Mutating an antibody Fv against an HTH luxR-type domain

The target is an HTH luxR-type domain-containing protein from Slackia equolifaciens: MPPNDNQQTRSEMDKTASPKDYVDVIGARSEILAEECGLSPREAEIVALIARGRTLKSISEELYISMNTVKTHVSHVYQKCDVHTREELIGLVENTKGV

The starting Fv, with VH and VL each numbered sequentially: VH: QVQLVQSGAEVKKPGASVKVSCKASGYTFGEYDISWVRQAPGQGLEWMGVIRSDDTTKYAQKLQGRVTMTTDTSTSTAYMELRSLRSDDTAVYYCARKYVFRLDVWGQGTTVTVSS VL: DIQMTQSPSSLSASVGDRVTITCRASEDISFYLSWYQQKPGKAPKLLIYAASNLKTGVPSRFSGSGSGTDFTLTISSLQPEDFATYYCQQILLPSTFGQGTKLEIK

All structures and binding outcomes here are computed, and none is measured.

1. Q: VH R102, in CDR-H3, forms a salt bridge with target E31. What does R102L do? A: Predicted affinity falls sharply, and the variant cannot be placed on the target with confidence. Leucine has no charge to offer the glutamate, so the lost salt bridge is the likely cause. The starting design remains the parent.

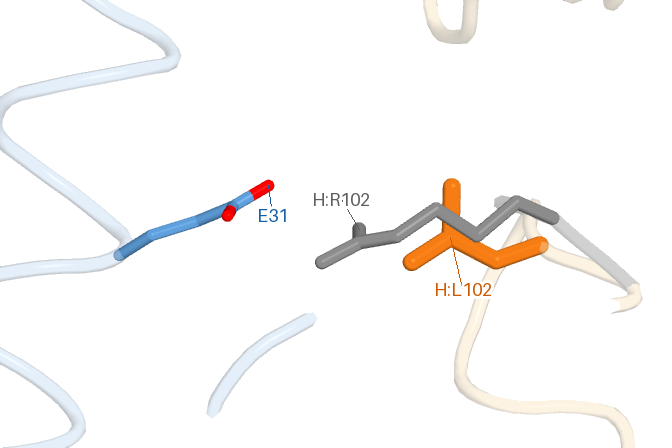
VH R102L overlaid on the parent's pose near target E31, with the old side chain gray, the new one orange and target residues blue. Throughout, dashed lines are the polar contacts of just the one model drawn; only those that persist from model to model count as bonds in the text.

2. Q: VH I34 in CDR-H1 makes no lasting target contact, while in CDR-H3, K98 grazes target E45 and V100 rests against it. How do I34L, K98Y and V100P fare together? A: The modelled interface improves greatly, and this variant becomes the parent. Y98 both hydrogen-bonds to E45 and lies against it, P100 touches target P41, A44 and E45, and L34 stays out of contact. VL S52 also gains a hydrogen bond to target D24. A closer fit around E45 is a plausible reason, though this variant cannot divide the credit among its mutations.

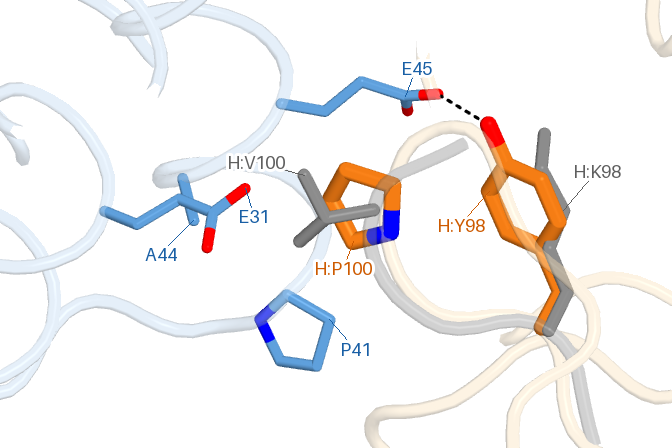
VH V100P and K98Y with target E31, P41, A44 and E45.

3. Q: VH Y32 leans on target P41. VH R52, in CDR-H2, sits near the like charge of target R42, hydrogen-bonds to the backbone of target L63 and Y64, and lies against Y64. VL L92, in CDR-L3, brushes target E62. What follows from VH Y32M, VH R52W and VL L92H? A: Predicted binding is greatly reduced, with no reliable placement. A rigid tryptophan may be unable to reproduce arginine's backbone bonds, but either of the other mutations could contribute.

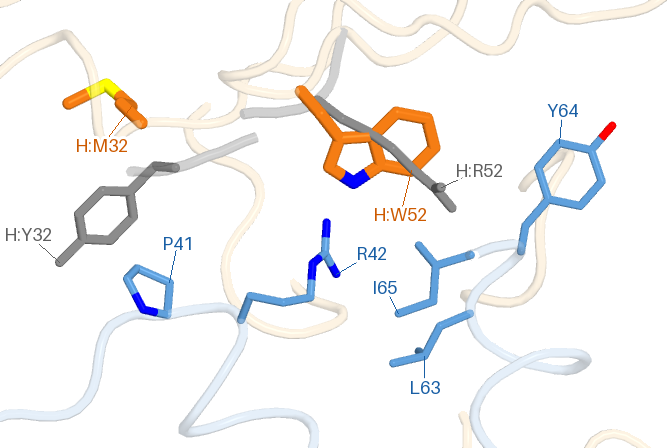
VH R52W and Y32M overlaid on the parent's pose, with target P41, R42, L63, Y64 and I65.

4. Q: VH Y98 hydrogen-bonds to target E45, VH P100 touches target P41, A44 and E45, and VL F31 in CDR-L1 rests on target L49 and R52. What happens with VH Y98H, VH P100R and VL F31Y? A: The modelled interface deteriorates badly, and the binding position becomes uncertain. Histidine has less reach than tyrosine, arginine is far longer than proline, and the hydroxyl of Y31 adds polarity near a leucine. Any of these might disturb the fit.

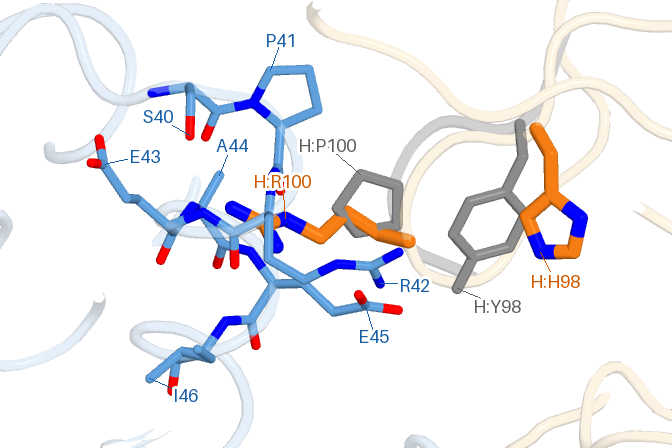
VH P100R and Y98H overlaid on the parent's pose, with target S40, P41, R42, E43, A44, E45 and I46.

5. Q: VH P100 sits against the target helix carrying A44 and E45, VL F31 covers target L49 and R52, and VL S52 in CDR-L2 hydrogen-bonds to target D24. How does the combination of VH P100S, VL F31L and VL S52K compare? A: It is computed to be strongly unfavorable, and no dependable complex emerges. Serine and leucine offer less nonpolar surface than the rings they replace, which may outweigh any attraction between the new lysine and D24.

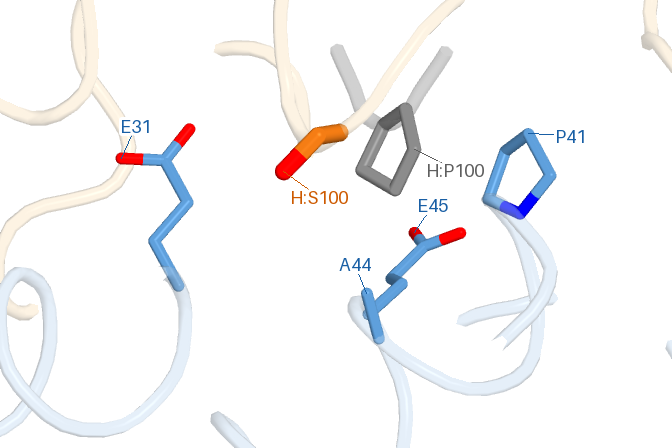
VH P100S with target E31, P41, A44 and E45.

6. Q: VH D33, in CDR-H1, forms a salt bridge with target R42. VH R52 bonds to the backbone of target L63 and Y64, and VL S52 to target D24. What is the effect of VH D33V, VH R52K and VL S52G? A: Predicted affinity decreases steeply, leaving the pose in doubt. Valine removes the negative partner of R42 while lysine keeps a positive charge nearby, and glycine has no hydroxyl for D24. The charge imbalance is a reasonable suspect, though it is not tested alone.

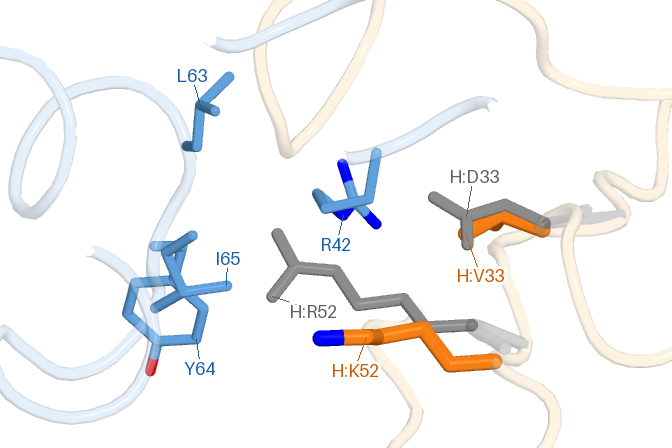
VH R52K and D33V overlaid on the parent's pose, with target R42, L63, Y64 and I65.

7. Q: VH R52 bonds to the target backbone at L63 and Y64 and lies against Y64, close to the positive target R42. What does R52Q do? A: Predicted binding is essentially unchanged, so the parent stays. Q52 keeps the hydrogen bond to L63 but loses the Y64 contacts, and VL S52 loses its bond to target D24. Relief from charge repulsion may roughly offset these losses.

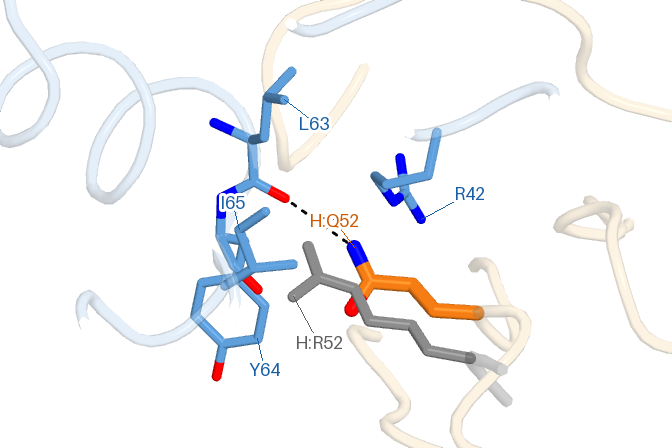
VH R52Q with target R42, L63, Y64 and I65.

8. Q: VH P100 contacts target P41, A44 and E45. VL F31 lies on target L49 and R52, and VL A50 in CDR-L2 just reaches that arginine. What comes of VH P100Q, VL F31P and VL A50P? A: Predicted affinity drops heavily, and the model finds no convincing pose. Proline restricts the backbone and lacks an amide hydrogen, so the two VL loops may be distorted. Losing the aromatic ring or placing a polar glutamine at VH 100 could also matter.

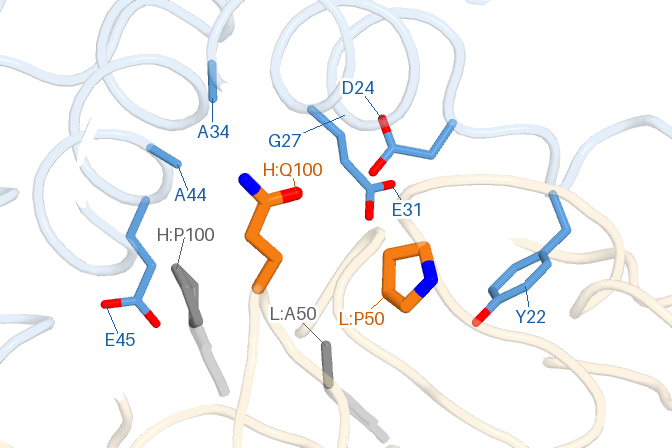
VH P100Q and VL A50P with target Y22, D24, G27, E31, A34, A44 and E45.

9. Q: VH Y98 lies against target E45 and hydrogen-bonds to it. How does Y98K, which restores the starting lysine, perform? A: The modelled interface deteriorates severely, with no trustworthy placement. This single mutation shows that the parent depends on Y98. Although lysine complements glutamate in charge, it only grazed E45 in the starting design, and a flexible chain probably cannot match a ring that holds a hydroxyl in position.

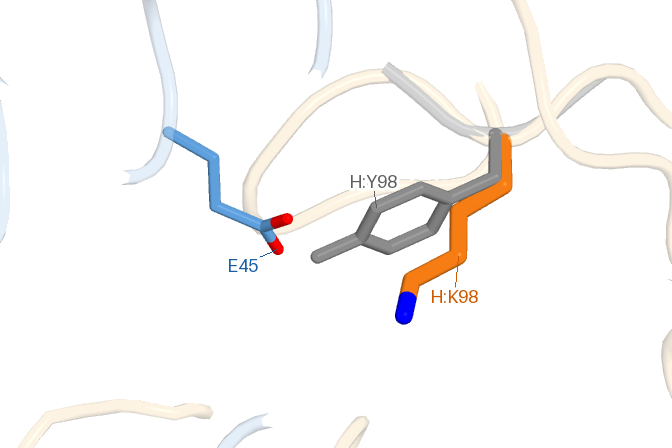
VH Y98K overlaid on the parent's pose beside target E45.

10. Q: VH E31, in CDR-H1, touches target P41. VL F31 rests on target L49 and R52, while VL Y32 contacts target L49 and E62 and hydrogen-bonds to the latter. What do VH E31L, VL F31M and VL Y32V do together? A: Predicted binding is much reduced, and the complex is not confidently modelled. Both aromatic rings over L49 are gone, along with the hydroxyl that reaches E62. That is a likely cause, but the effect of VH E31L cannot be separated from it.

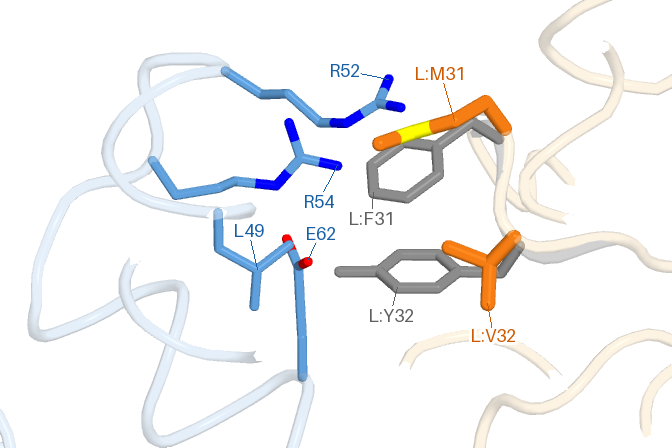
VL F31M and Y32V overlaid on the parent's pose, with target L49, R52, R54 and E62.

11. Q: VH R52 donates hydrogen bonds to the backbone of target L63 and Y64, touches Y64 and lies near target R42. What about R52M? A: Predicted affinity decreases. M52 still rests against Y64 but makes no backbone hydrogen bond. Methionine and glutamine both remove the repulsion with R42, yet only glutamine keeps a backbone bond and matches the parent. This suggests that hydrogen bonding matters more here than nonpolar contact.

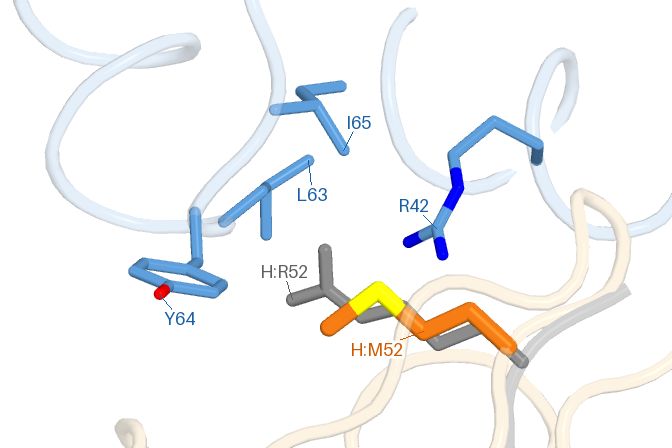
VH R52M with target R42, L63, Y64 and I65.

12. Q: VH P100 touches target P41, A44 and E45. How does P100V, which restores the starting valine, perform? A: Predicted affinity rises, and this variant becomes the parent. V100 sits against A44 and E45 without the P41 contact, so the contacts alone do not explain the gain. Valine may fit the helix more comfortably or free the loop backbone. The proline was evidently not needed for the improvement in variant 2.

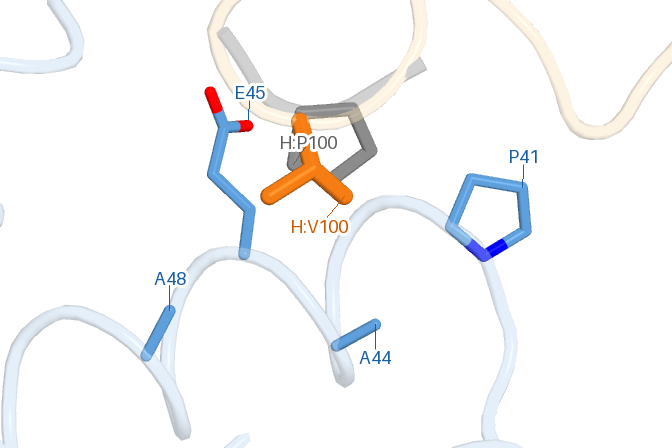
VH P100V with target P41, A44, E45 and A48.

13. Q: VH Y98 still hydrogen-bonds to target E45 and lies against it. What does Y98H do by itself? A: The mutation is computed to be highly unfavorable, and the pose becomes unreliable. Histidine is aromatic and can donate a hydrogen bond, but it is shorter than tyrosine. Taken with the lysine result, this suggests that E45 needs tyrosine's particular combination of reach, rigidity and ring surface.

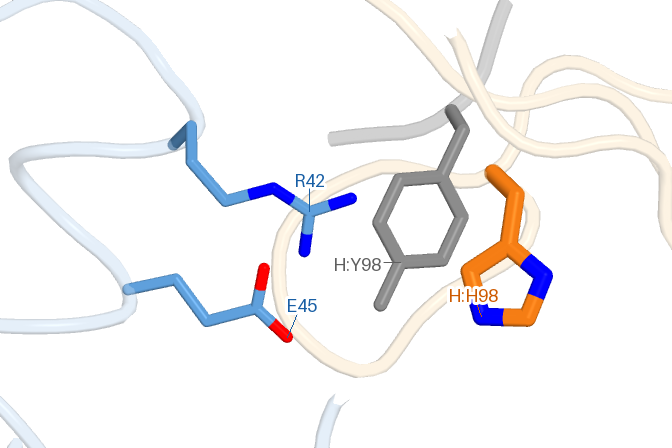
VH Y98H with target R42 and E45.

14. Q: VH V100 rests against target A44 and E45. What happens with V100R? A: Predicted binding is sharply reduced. R100 nevertheless touches target E31, A44 and E45, forms a salt bridge with E31, and hydrogen-bonds to target S30 and the backbone of target G27. Meanwhile the framework residue VL Y49 stops lying against E31. The long, charged side chain may crowd a glutamate that VH R102 already serves, and it is costly to bury. More contacts need not mean a better fit.

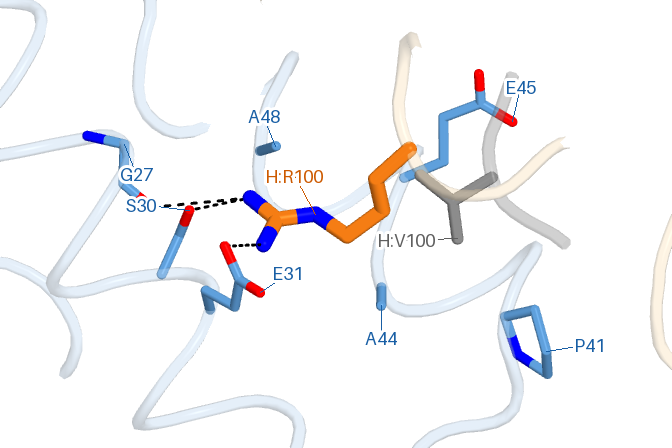
VH V100R with target G27, S30, E31, P41, A44, E45 and A48.

15. Q: VH R52 bonds to the backbone of target L63 and Y64, VH D55 in CDR-H2 has no stable target contact, and VL L93 in CDR-L3 touches Y64. How do VH R52Q, VH D55G and VL L93I fare? A: Predicted binding is about unchanged, and the parent is kept. Q52 preserves the backbone bonds, I93 still touches Y64, and G55 makes no contact. The pose shifts, bringing VH T56 and K58 against target Y64 and VL L92 against target E62. In exchange, VH V100 leaves target A44 and VL Y32 leaves target L49. The gains and losses appear to cancel.

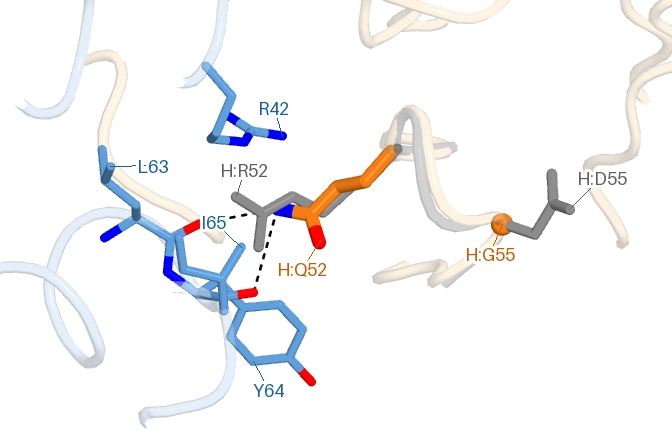
VH R52Q and D55G with target R42, L63, Y64 and I65, the parent overlaid on the new pose.

16. Q: VH Y32, in CDR-H1, leans on target P41. What does Y32M do alone? A: The modelled interface deteriorates. M32 still touches P41, and VH V100 now does too, but VL Y32 loses contact with target L49. Aromatic rings stack well against proline, so flexible methionine may seat the binder less well.

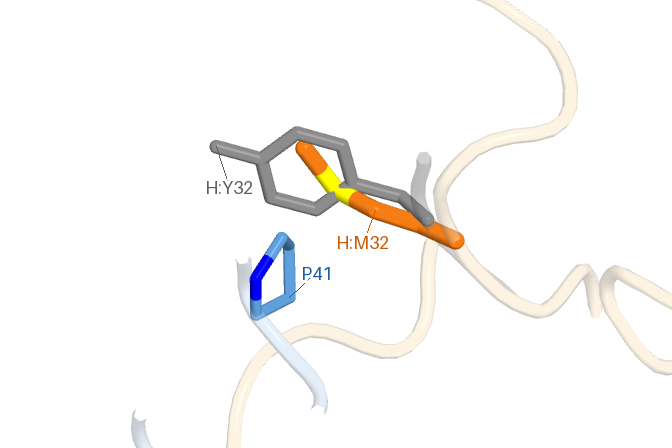
VH Y32M with target P41.

The best design overall is variant 12. It carries VH I34L and K98Y, and its predicted binding is greatly improved over the start, with a confidently modelled interface.

Its sequence is: VH: QVQLVQSGAEVKKPGASVKVSCKASGYTFGEYDLSWVRQAPGQGLEWMGVIRSDDTTKYAQKLQGRVTMTTDTSTSTAYMELRSLRSDDTAVYYCARYYVFRLDVWGQGTTVTVSS VL: DIQMTQSPSSLSASVGDRVTITCRASEDISFYLSWYQQKPGKAPKLLIYAASNLKTGVPSRFSGSGSGTDFTLTISSLQPEDFATYYCQQILLPSTFGQGTKLEIK

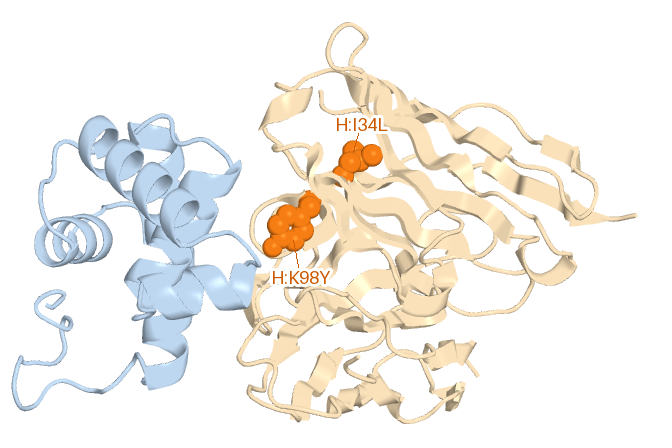
The final complex, with the target pale blue, the binder pale orange and the side chains that differ from the start as orange spheres.

The predictions favor a binder that fits closely along the target helix running from P41 to L49. The clearest preferences are in CDR-H3: tyrosine at VH 98 for target E45, compact, nonpolar valine at VH 100 beside target A44, and arginine at VH 102 for target E31. They also favor an aromatic ring at VH 32 against target P41 and a hydrogen-bond donor, arginine or glutamine, at VH 52 for the backbone around target L63.

Other contacts have weaker support. VH D33 pairs with target R42, VL F31 and Y32 cover target L49, and VL S52 bonds to target D24, but these positions change only in groups. VH Y99 on target P41, VH F101 on target E45, A48 and L49, VL S30 on target R54 and VL Y49 on target E31 are never mutated. VH L34 is never tested alone.

The predictions disfavor lysine or histidine at VH 98, arginine at VH 100, leucine at VH 102, and methionine at VH 32 or 52. Even beside this target's glutamates, they favor a side chain of suitable shape over simply adding positive charge.